The starting design was a 67-residue minibinder that lay against a SnoaL-like domain-containing protein from Bacteroidota, gripping it with its first and third helices. All structures here were modeled, and every effect on binding is a prediction, not a measurement.

Target sequence: MKLPENIAGLIKAQNDSDSTAFANYFTAHATVSDEGSSYSGRDQIKEWIQAAAKKYTMQVTPIDFNQNGSKAKLTVEVSGSFPGSPAVMAYHLELDGNAISGLQITG

Starting design: SEEERLEREKDRLAEEADAYRKAGRPPPRELVEAFRRVVDEYRRAGFNLAAQGIPMLIMLRRFLPDQ

A model of the two together, with the target as the first chain:
Amino acid sequence: MKLPENIAGLIKAQNDSDSTAFANYFTAHATVSDEGSSYSGRDQIKEWIQAAAKKYTMQVTPIDFNQNGSKAKLTVEVSGSFPGSPAVMAYHLELDGNAISGLQITG
Amino acid sequence: SEEERLEREKDRLAEEADAYRKAGRPPPRELVEAFRRVVDEYRRAGFNLAAQGIPMLIMLRRFLPDQ
């Protein structure tokens, strides 16, 4: 799979449980949305991603990537110790240059 | 706490439902409904399921697909 460096780095940071590195791929005012909840700014994004890693092992494997202008869709398989593993999810990304200004996760 | 009790029960029910799925068997209706009730109780109490991240989203879609 060929991925832009920023997208590959984001996924590596997620898989390494490096919440600081993960958050730093986002712009200072970026938002993450998940099931009607929203997290704004790097501090909230860091806290959000930490919560997922606290309870379960998790590995994210990219399986498809498409980009059209500032919008991208990364399809991933999420596997781990949680009930329902593995599952295919979509990361809907808004990009501002090499930084991420928005992420919405759907299944 | 009430949140911890509900989370423990949610986890046990999800694990049990997943064991059926992994064995290629549908989870019993009573198990699915018990999981639904605990999730509904969690939400009604004002606790934030989304703060539990991607694993919680996956569990909801796997075991309560009409939510």

On binder helix 3, Ile54, Pro55, Leu57 and Ile58 covered a largely hydrophobic target surface that included Val78, Phe82, Met89 and Ile105. Both helices met the target loop from Pro83 to Pro86, and helix 1 formed salt bridges with target Lys55. Each variant was made from the best design so far, called the template, and compared with it.

## Variant 1: Leu49→Arg, Arg61→Met

Binder Leu49, in a loop, had no steady target contact, while Arg61 on helix 3 hydrogen-bonded to the backbone of target Gly107. The pair brought a large predicted loss, and the binder could not be placed reliably. Methionine cannot donate arginine's hydrogen bond, though either mutation could have been responsible.

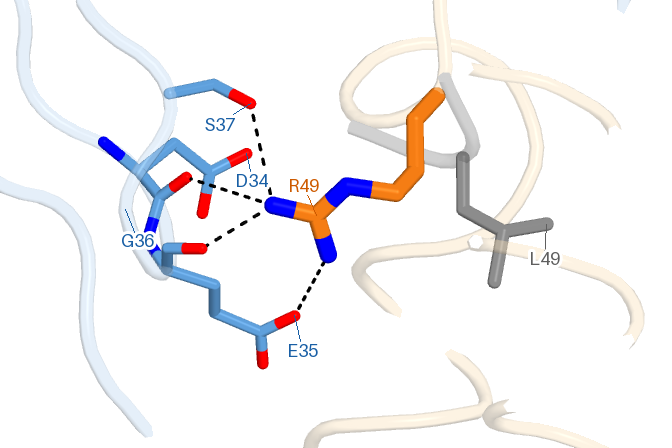
Leu49→Arg near target Asp34 to Ser37, with the old side chain gray, the new one orange and target residues blue. Here and below, any dashes link polar atoms that lie close in one sampled model; the description keeps to bonds found in a majority of the models.

## Variant 2: Asp11→His, Ala19→Arg, Ile54→Gln

On helix 1, Asp11 paired with target Lys55 and Ala19 had no steady partner; Ile54 lay against target Val78, Tyr91 and Ile105. The combination was predicted to be helpful and became the template. His11 hydrogen-bonded to target Tyr56 and touched Pro83, while Arg19 stayed free. Gln54 hydrogen-bonded to target Gln14 and Tyr91 while packing against Met89 and Ile105. Satisfying polar groups beside the hydrophobic surface probably helped, but no mutation was tested alone.

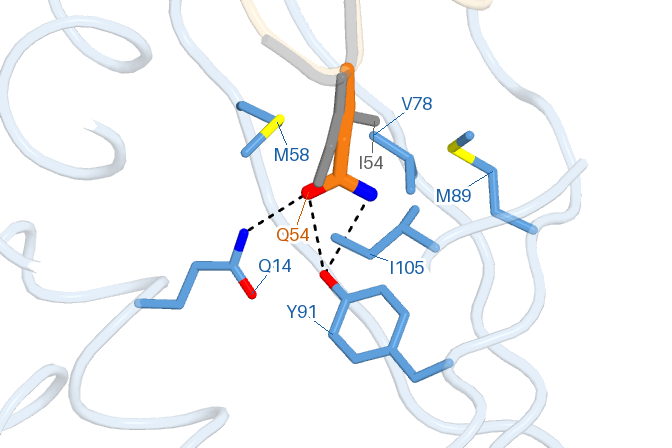
Ile54→Gln among target Gln14, Met89, Tyr91 and Ile105.

## Variant 3: Ala17→Leu

Ala17 on helix 1 made no lasting contact with the target. Leucine gave a predicted gain and was carried forward. It made none either, so contacts did not explain the result; better packing within the binder was one possibility.

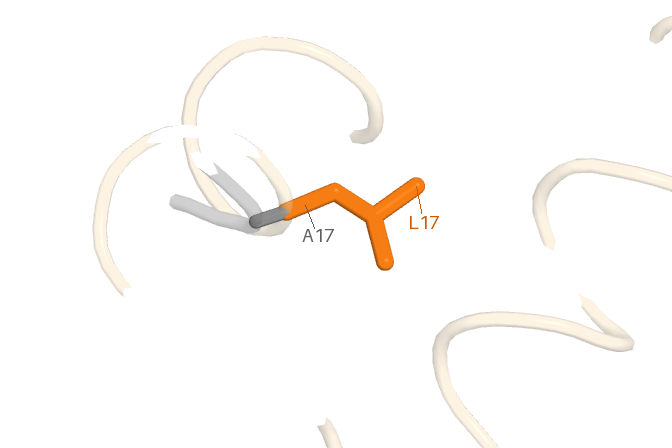
Ala17→Leu, with no target residue near enough to draw.

## Variant 4: Met59→Phe, Arg62→Lys

On helix 3, Met59 rested on target Tyr56 and Pro83, and Arg62 hydrogen-bonded to the target backbone at Gly84 and Pro86. Together the mutations were predicted to be very harmful, leaving no dependable binding mode. Lysine may not span two backbone sites as arginine's branched tip can, or the rigid phenyl ring may have fitted poorly.

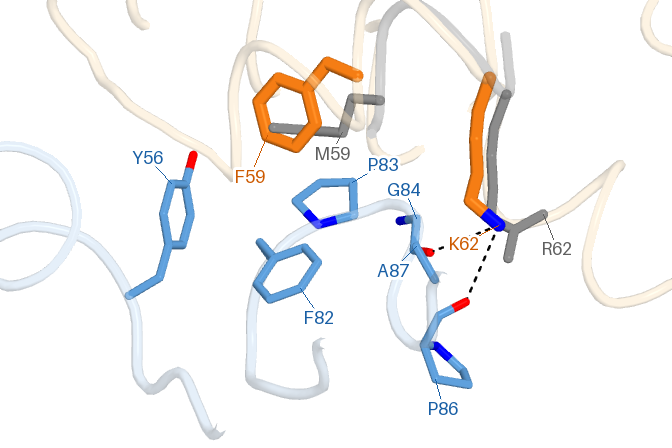
Met59→Phe and Arg62→Lys beside target Tyr56, Pro83, Gly84 and Pro86.

## Variant 5: Ile58→Pro

Binder Ile58 nestled among target Val78, Phe82, Gly84, Ala87 and Met89. This single mutation caused a large predicted loss, and the arrangement of the complex became uncertain. Proline lacks the backbone NH that a helix needs, so it probably distorted helix 3 as well as removing central packing.

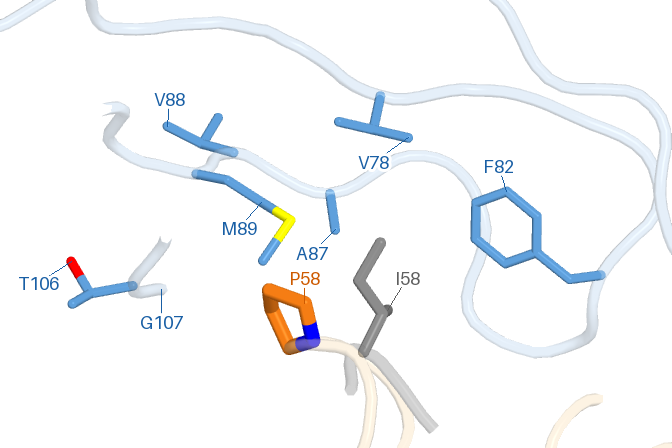
Ile58→Pro, laid onto the template's pose, with target Val78, Phe82, Ala87 and Met89.

## Variant 6: Arg61→Leu, Arg62→Lys

Both binder arginines hydrogen-bonded to target backbone, Arg61 at Val88 and Gly107, Arg62 at Gly84 and Pro86. Replacing them was predicted to be severely harmful, and no trustworthy complex emerged. Weakened backbone recognition would fit this result and those of variants 1 and 4, though neither arginine was changed alone.

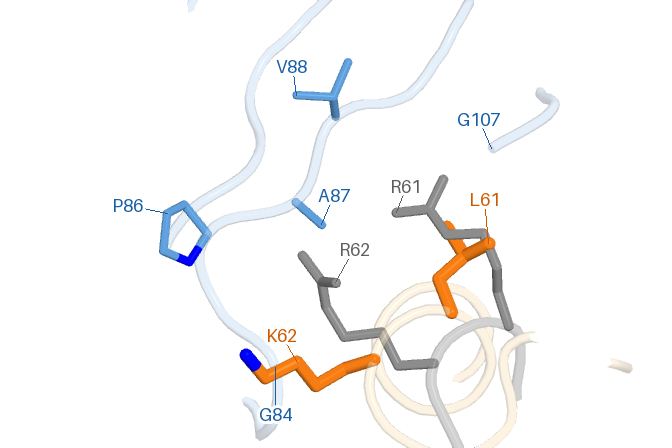
Arg61→Leu and Arg62→Lys near target Gly84, Pro86, Val88 and Gly107.

## Variant 7: Asp18→Gln, Lys22→Ala, Ile58→Tyr

On helix 1, Asp18 touched target Pro83 and hydrogen-bonded to the Gly84 backbone, while Lys22 grazed target Ser85. Binder Ile58 filled the hydrophobic center. A large predicted loss followed, with no settled placement. Tyrosine may have been too bulky and polar there, although the helix 1 changes could also have contributed.

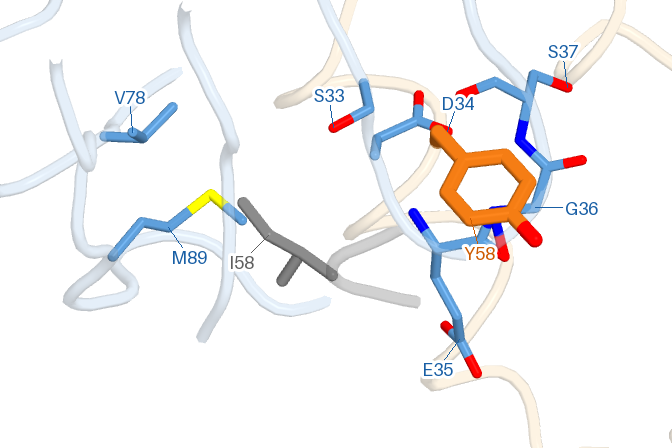
Ile58→Tyr, superimposed on the template's pose, with target Ser33 to Ser37, Val78 and Met89.

## Variant 8: Leu57→Arg

Leu57 on helix 3 leaned on target Glu35 and Met89. Arginine was predicted to be harmless but no better, so the template stood. It formed salt bridges with target Asp34 and Glu35 and reached Ile105 and Thr106, but left Met89. The new charge pairs may merely have offset lost hydrophobic contact.

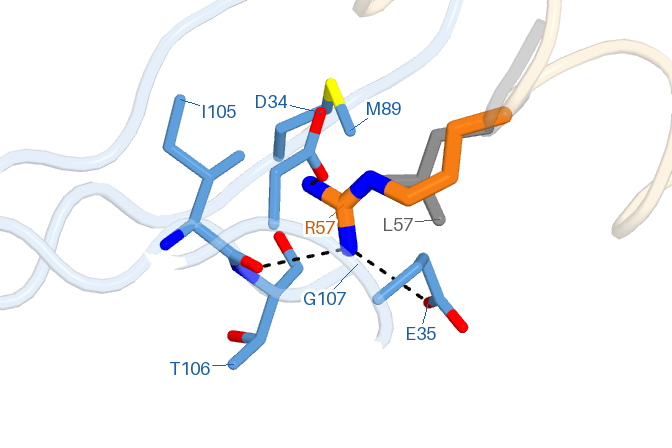
Leu57→Arg with target Asp34, Glu35, Met89 and Ile105.

## Variant 9: Ala14→Gly, Lys22→Arg

On helix 1, Ala14 sat against target Pro83 and Lys22 skimmed target Ser85. Predicted binding was essentially unchanged, and neither mutation was kept. Gly14 only brushed target Pro83 and Arg22 found no steady partner, suggesting that the original contacts contributed little.

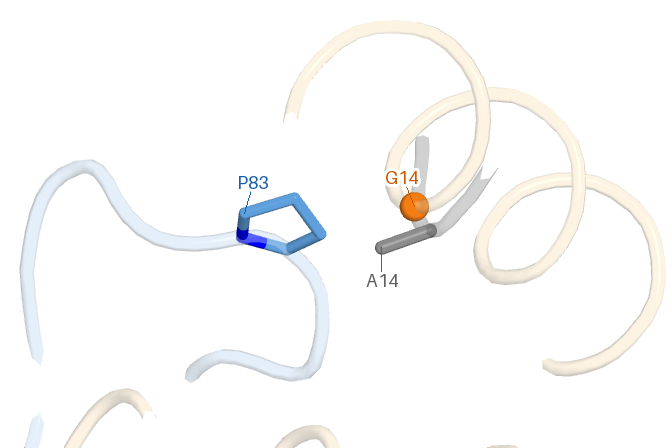
Ala14→Gly opposite target Pro83.

## Variant 10: His11→Trp, Ala51→Lys, Met59→Ile

Binder His11 and Met59 both touched target Tyr56 and Pro83, while Ala51, in a binder loop, lay just within reach of target Tyr39 and Trp48. The predicted loss was large. Lys51 gained a backbone hydrogen bond to target Tyr39 and a salt bridge to Glu47. However, Trp11 lacked histidine's hydrogen bond to target Tyr56, and binder Ile59 and Pro55 no longer met that ring. Disturbed packing there plausibly outweighed the additions.

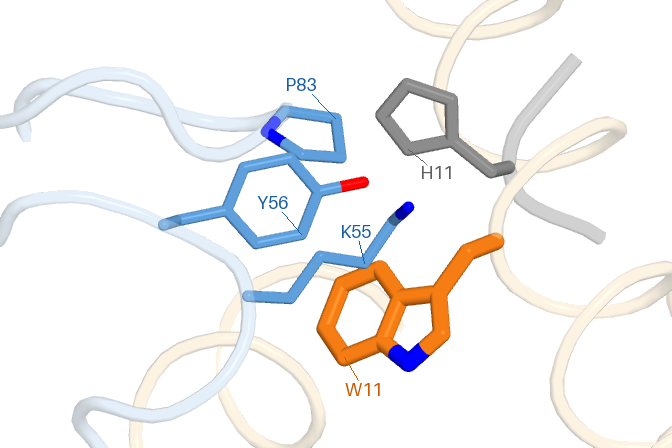
His11→Trp beside target Lys55, Tyr56 and Pro83.

## Variant 11: Arg62→Gln, Phe63→Val

On helix 3, Arg62 bridged the target backbone at Gly84 and Pro86, and Phe63 covered target Pro83. The pair was predicted to be strongly harmful. Gln62 kept only the hydrogen bond to target Pro86, while Val63 still touched target Pro83. The shorter side chains probably held this loop less fully.

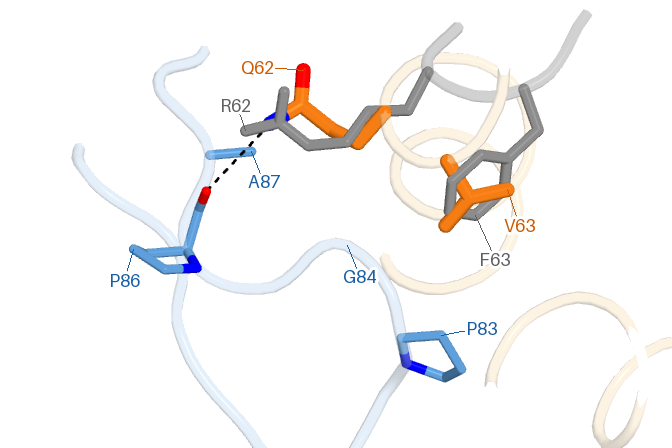
Arg62→Gln and Phe63→Val with target Pro83, Gly84, Pro86 and Ala87.

## Variant 12: Arg21→Met, Ala50→Tyr

Arg21 on helix 1 touched target Gly84 and hydrogen-bonded to the Ser85 backbone; Ala50, in a binder loop, had glancing contacts around target Ser37. The result was a predicted loss. Met21 had no steady contact, binder Lys22 took over the hydrogen bond, and Tyr50 met target Gly36. These exchanges did not clearly explain the decline.

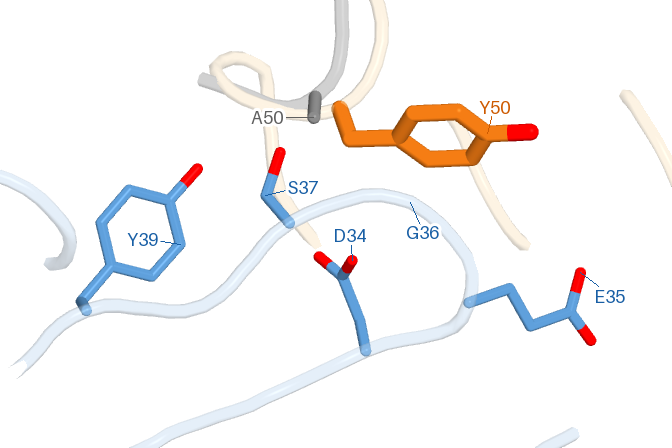
Ala50→Tyr near target Asp34, Gly36, Ser37 and Tyr39.

## Variant 13: Pro55→Met, Met59→Leu, Arg62→Tyr

Binder Pro55 fitted against target Tyr56, Met58 and Phe82. Farther along helix 3, Met59 touched target Tyr56 and Pro83, and Arg62 held the target loop's backbone. Changing all three produced a large predicted loss and no convincing orientation. Tyrosine probably could not replace arginine's hydrogen bonds, but altered packing was also a candidate.

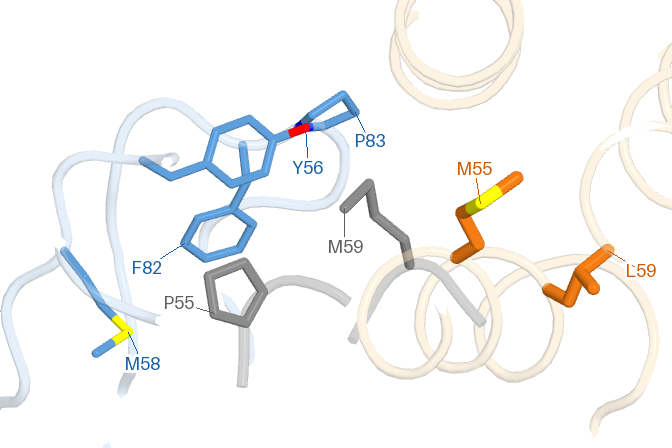
Pro55→Met and Met59→Leu, laid onto the template's pose, with target Tyr56, Met58, Phe82 and Pro83.

## Variant 14: Ala14→Phe, Arg21→Ala, Ile58→Trp

Binder Ala14 and Arg21 lined the target loop from Pro83 to Ser85, and binder Ile58 occupied the hydrophobic center. These mutations were predicted to be very harmful, with the binder's position left unresolved. Crowding by the large rings was a reasonable suspect, consistent with tyrosine at position 58 in variant 7.

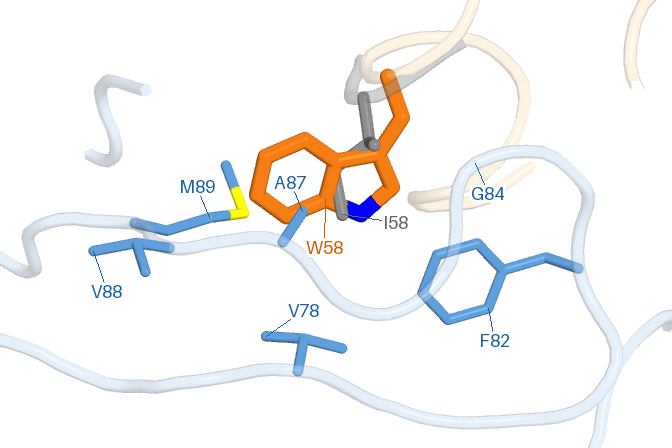
Ile58→Trp among target Val78, Phe82, Ala87 and Met89.

## Variant 15: Lys10→Met, Gln52→Tyr

Lys10 on helix 1 scarcely reached target Tyr56, and Gln52, in a binder loop, lay against target Lys55. A predicted gain made this the new template. Tyr52 packed against both target Lys55 and Tyr56, whereas Met10 had no steady contact. The broader aromatic surface may have helped, though it was not tested separately. The gain came despite binder Arg21 losing its hydrogen bond to target Ser85.

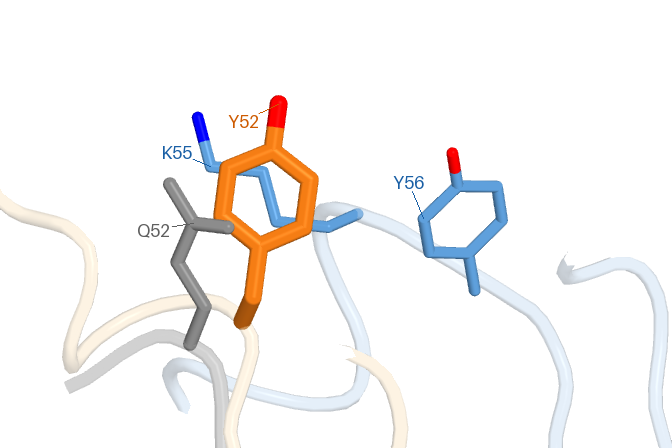
Gln52→Tyr beside target Lys55 and Tyr56.

## Variant 16: Leu57→Arg

In this template, binder Leu57 touched target Asp34 and Met89. Arginine was now predicted to be harmful and was not kept. It again formed salt bridges with target Asp34 and Glu35 and left Met89, but lacked the Ile105 and Thr106 contacts of variant 8. Charge pairing alone apparently could not repay the lost packing.

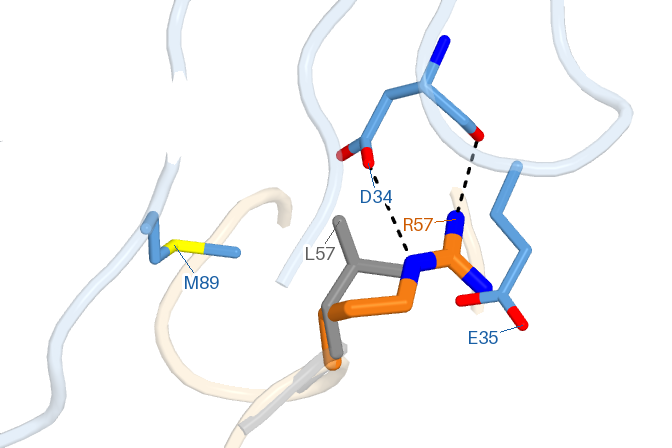
Leu57→Arg with target Asp34, Glu35 and Met89.

## The resulting design

Variant 15 was the best overall, with a large predicted gain over the start and a confidently modeled interface. It carried Lys10→Met, Asp11→His, Ala17→Leu, Ala19→Arg, Gln52→Tyr and Ile54→Gln.

Final design: SEEERLEREMHRLAEELDRYRKAGRPPPRELVEAFRRVVDEYRRAGFNLAAYGQPMLIMLRRFLPDQ

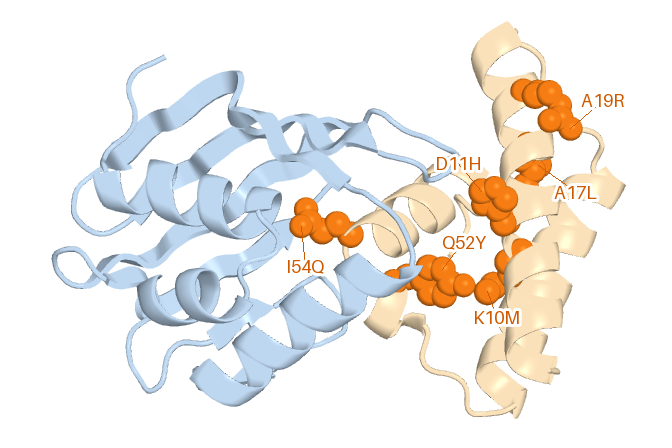
The whole final complex, with the target pale blue, the binder pale orange and side chains that differ from the start as orange spheres.

The predictions favored a compact hydrophobic core of binder Pro55, Leu57, Ile58 and Met59, facing target Tyr56, Val78, Phe82 and Met89. At its edge they favored side chains that both pack and hydrogen-bond, binder Gln54 toward target Gln14 and Tyr91 and binder His11 toward target Tyr56, along with an aromatic ring at binder position 52. The target loop around Pro83 was held by binder Asp18, Arg62 and Phe63, and the target's C-terminal backbone by binder Arg61.

The predictions disfavored proline at binder position 58 and, on evidence from combined mutations only, large aromatics there or replacement of Met59, Arg61 or Arg62. Trading hydrophobic contact at position 57 for salt bridges brought no predicted benefit.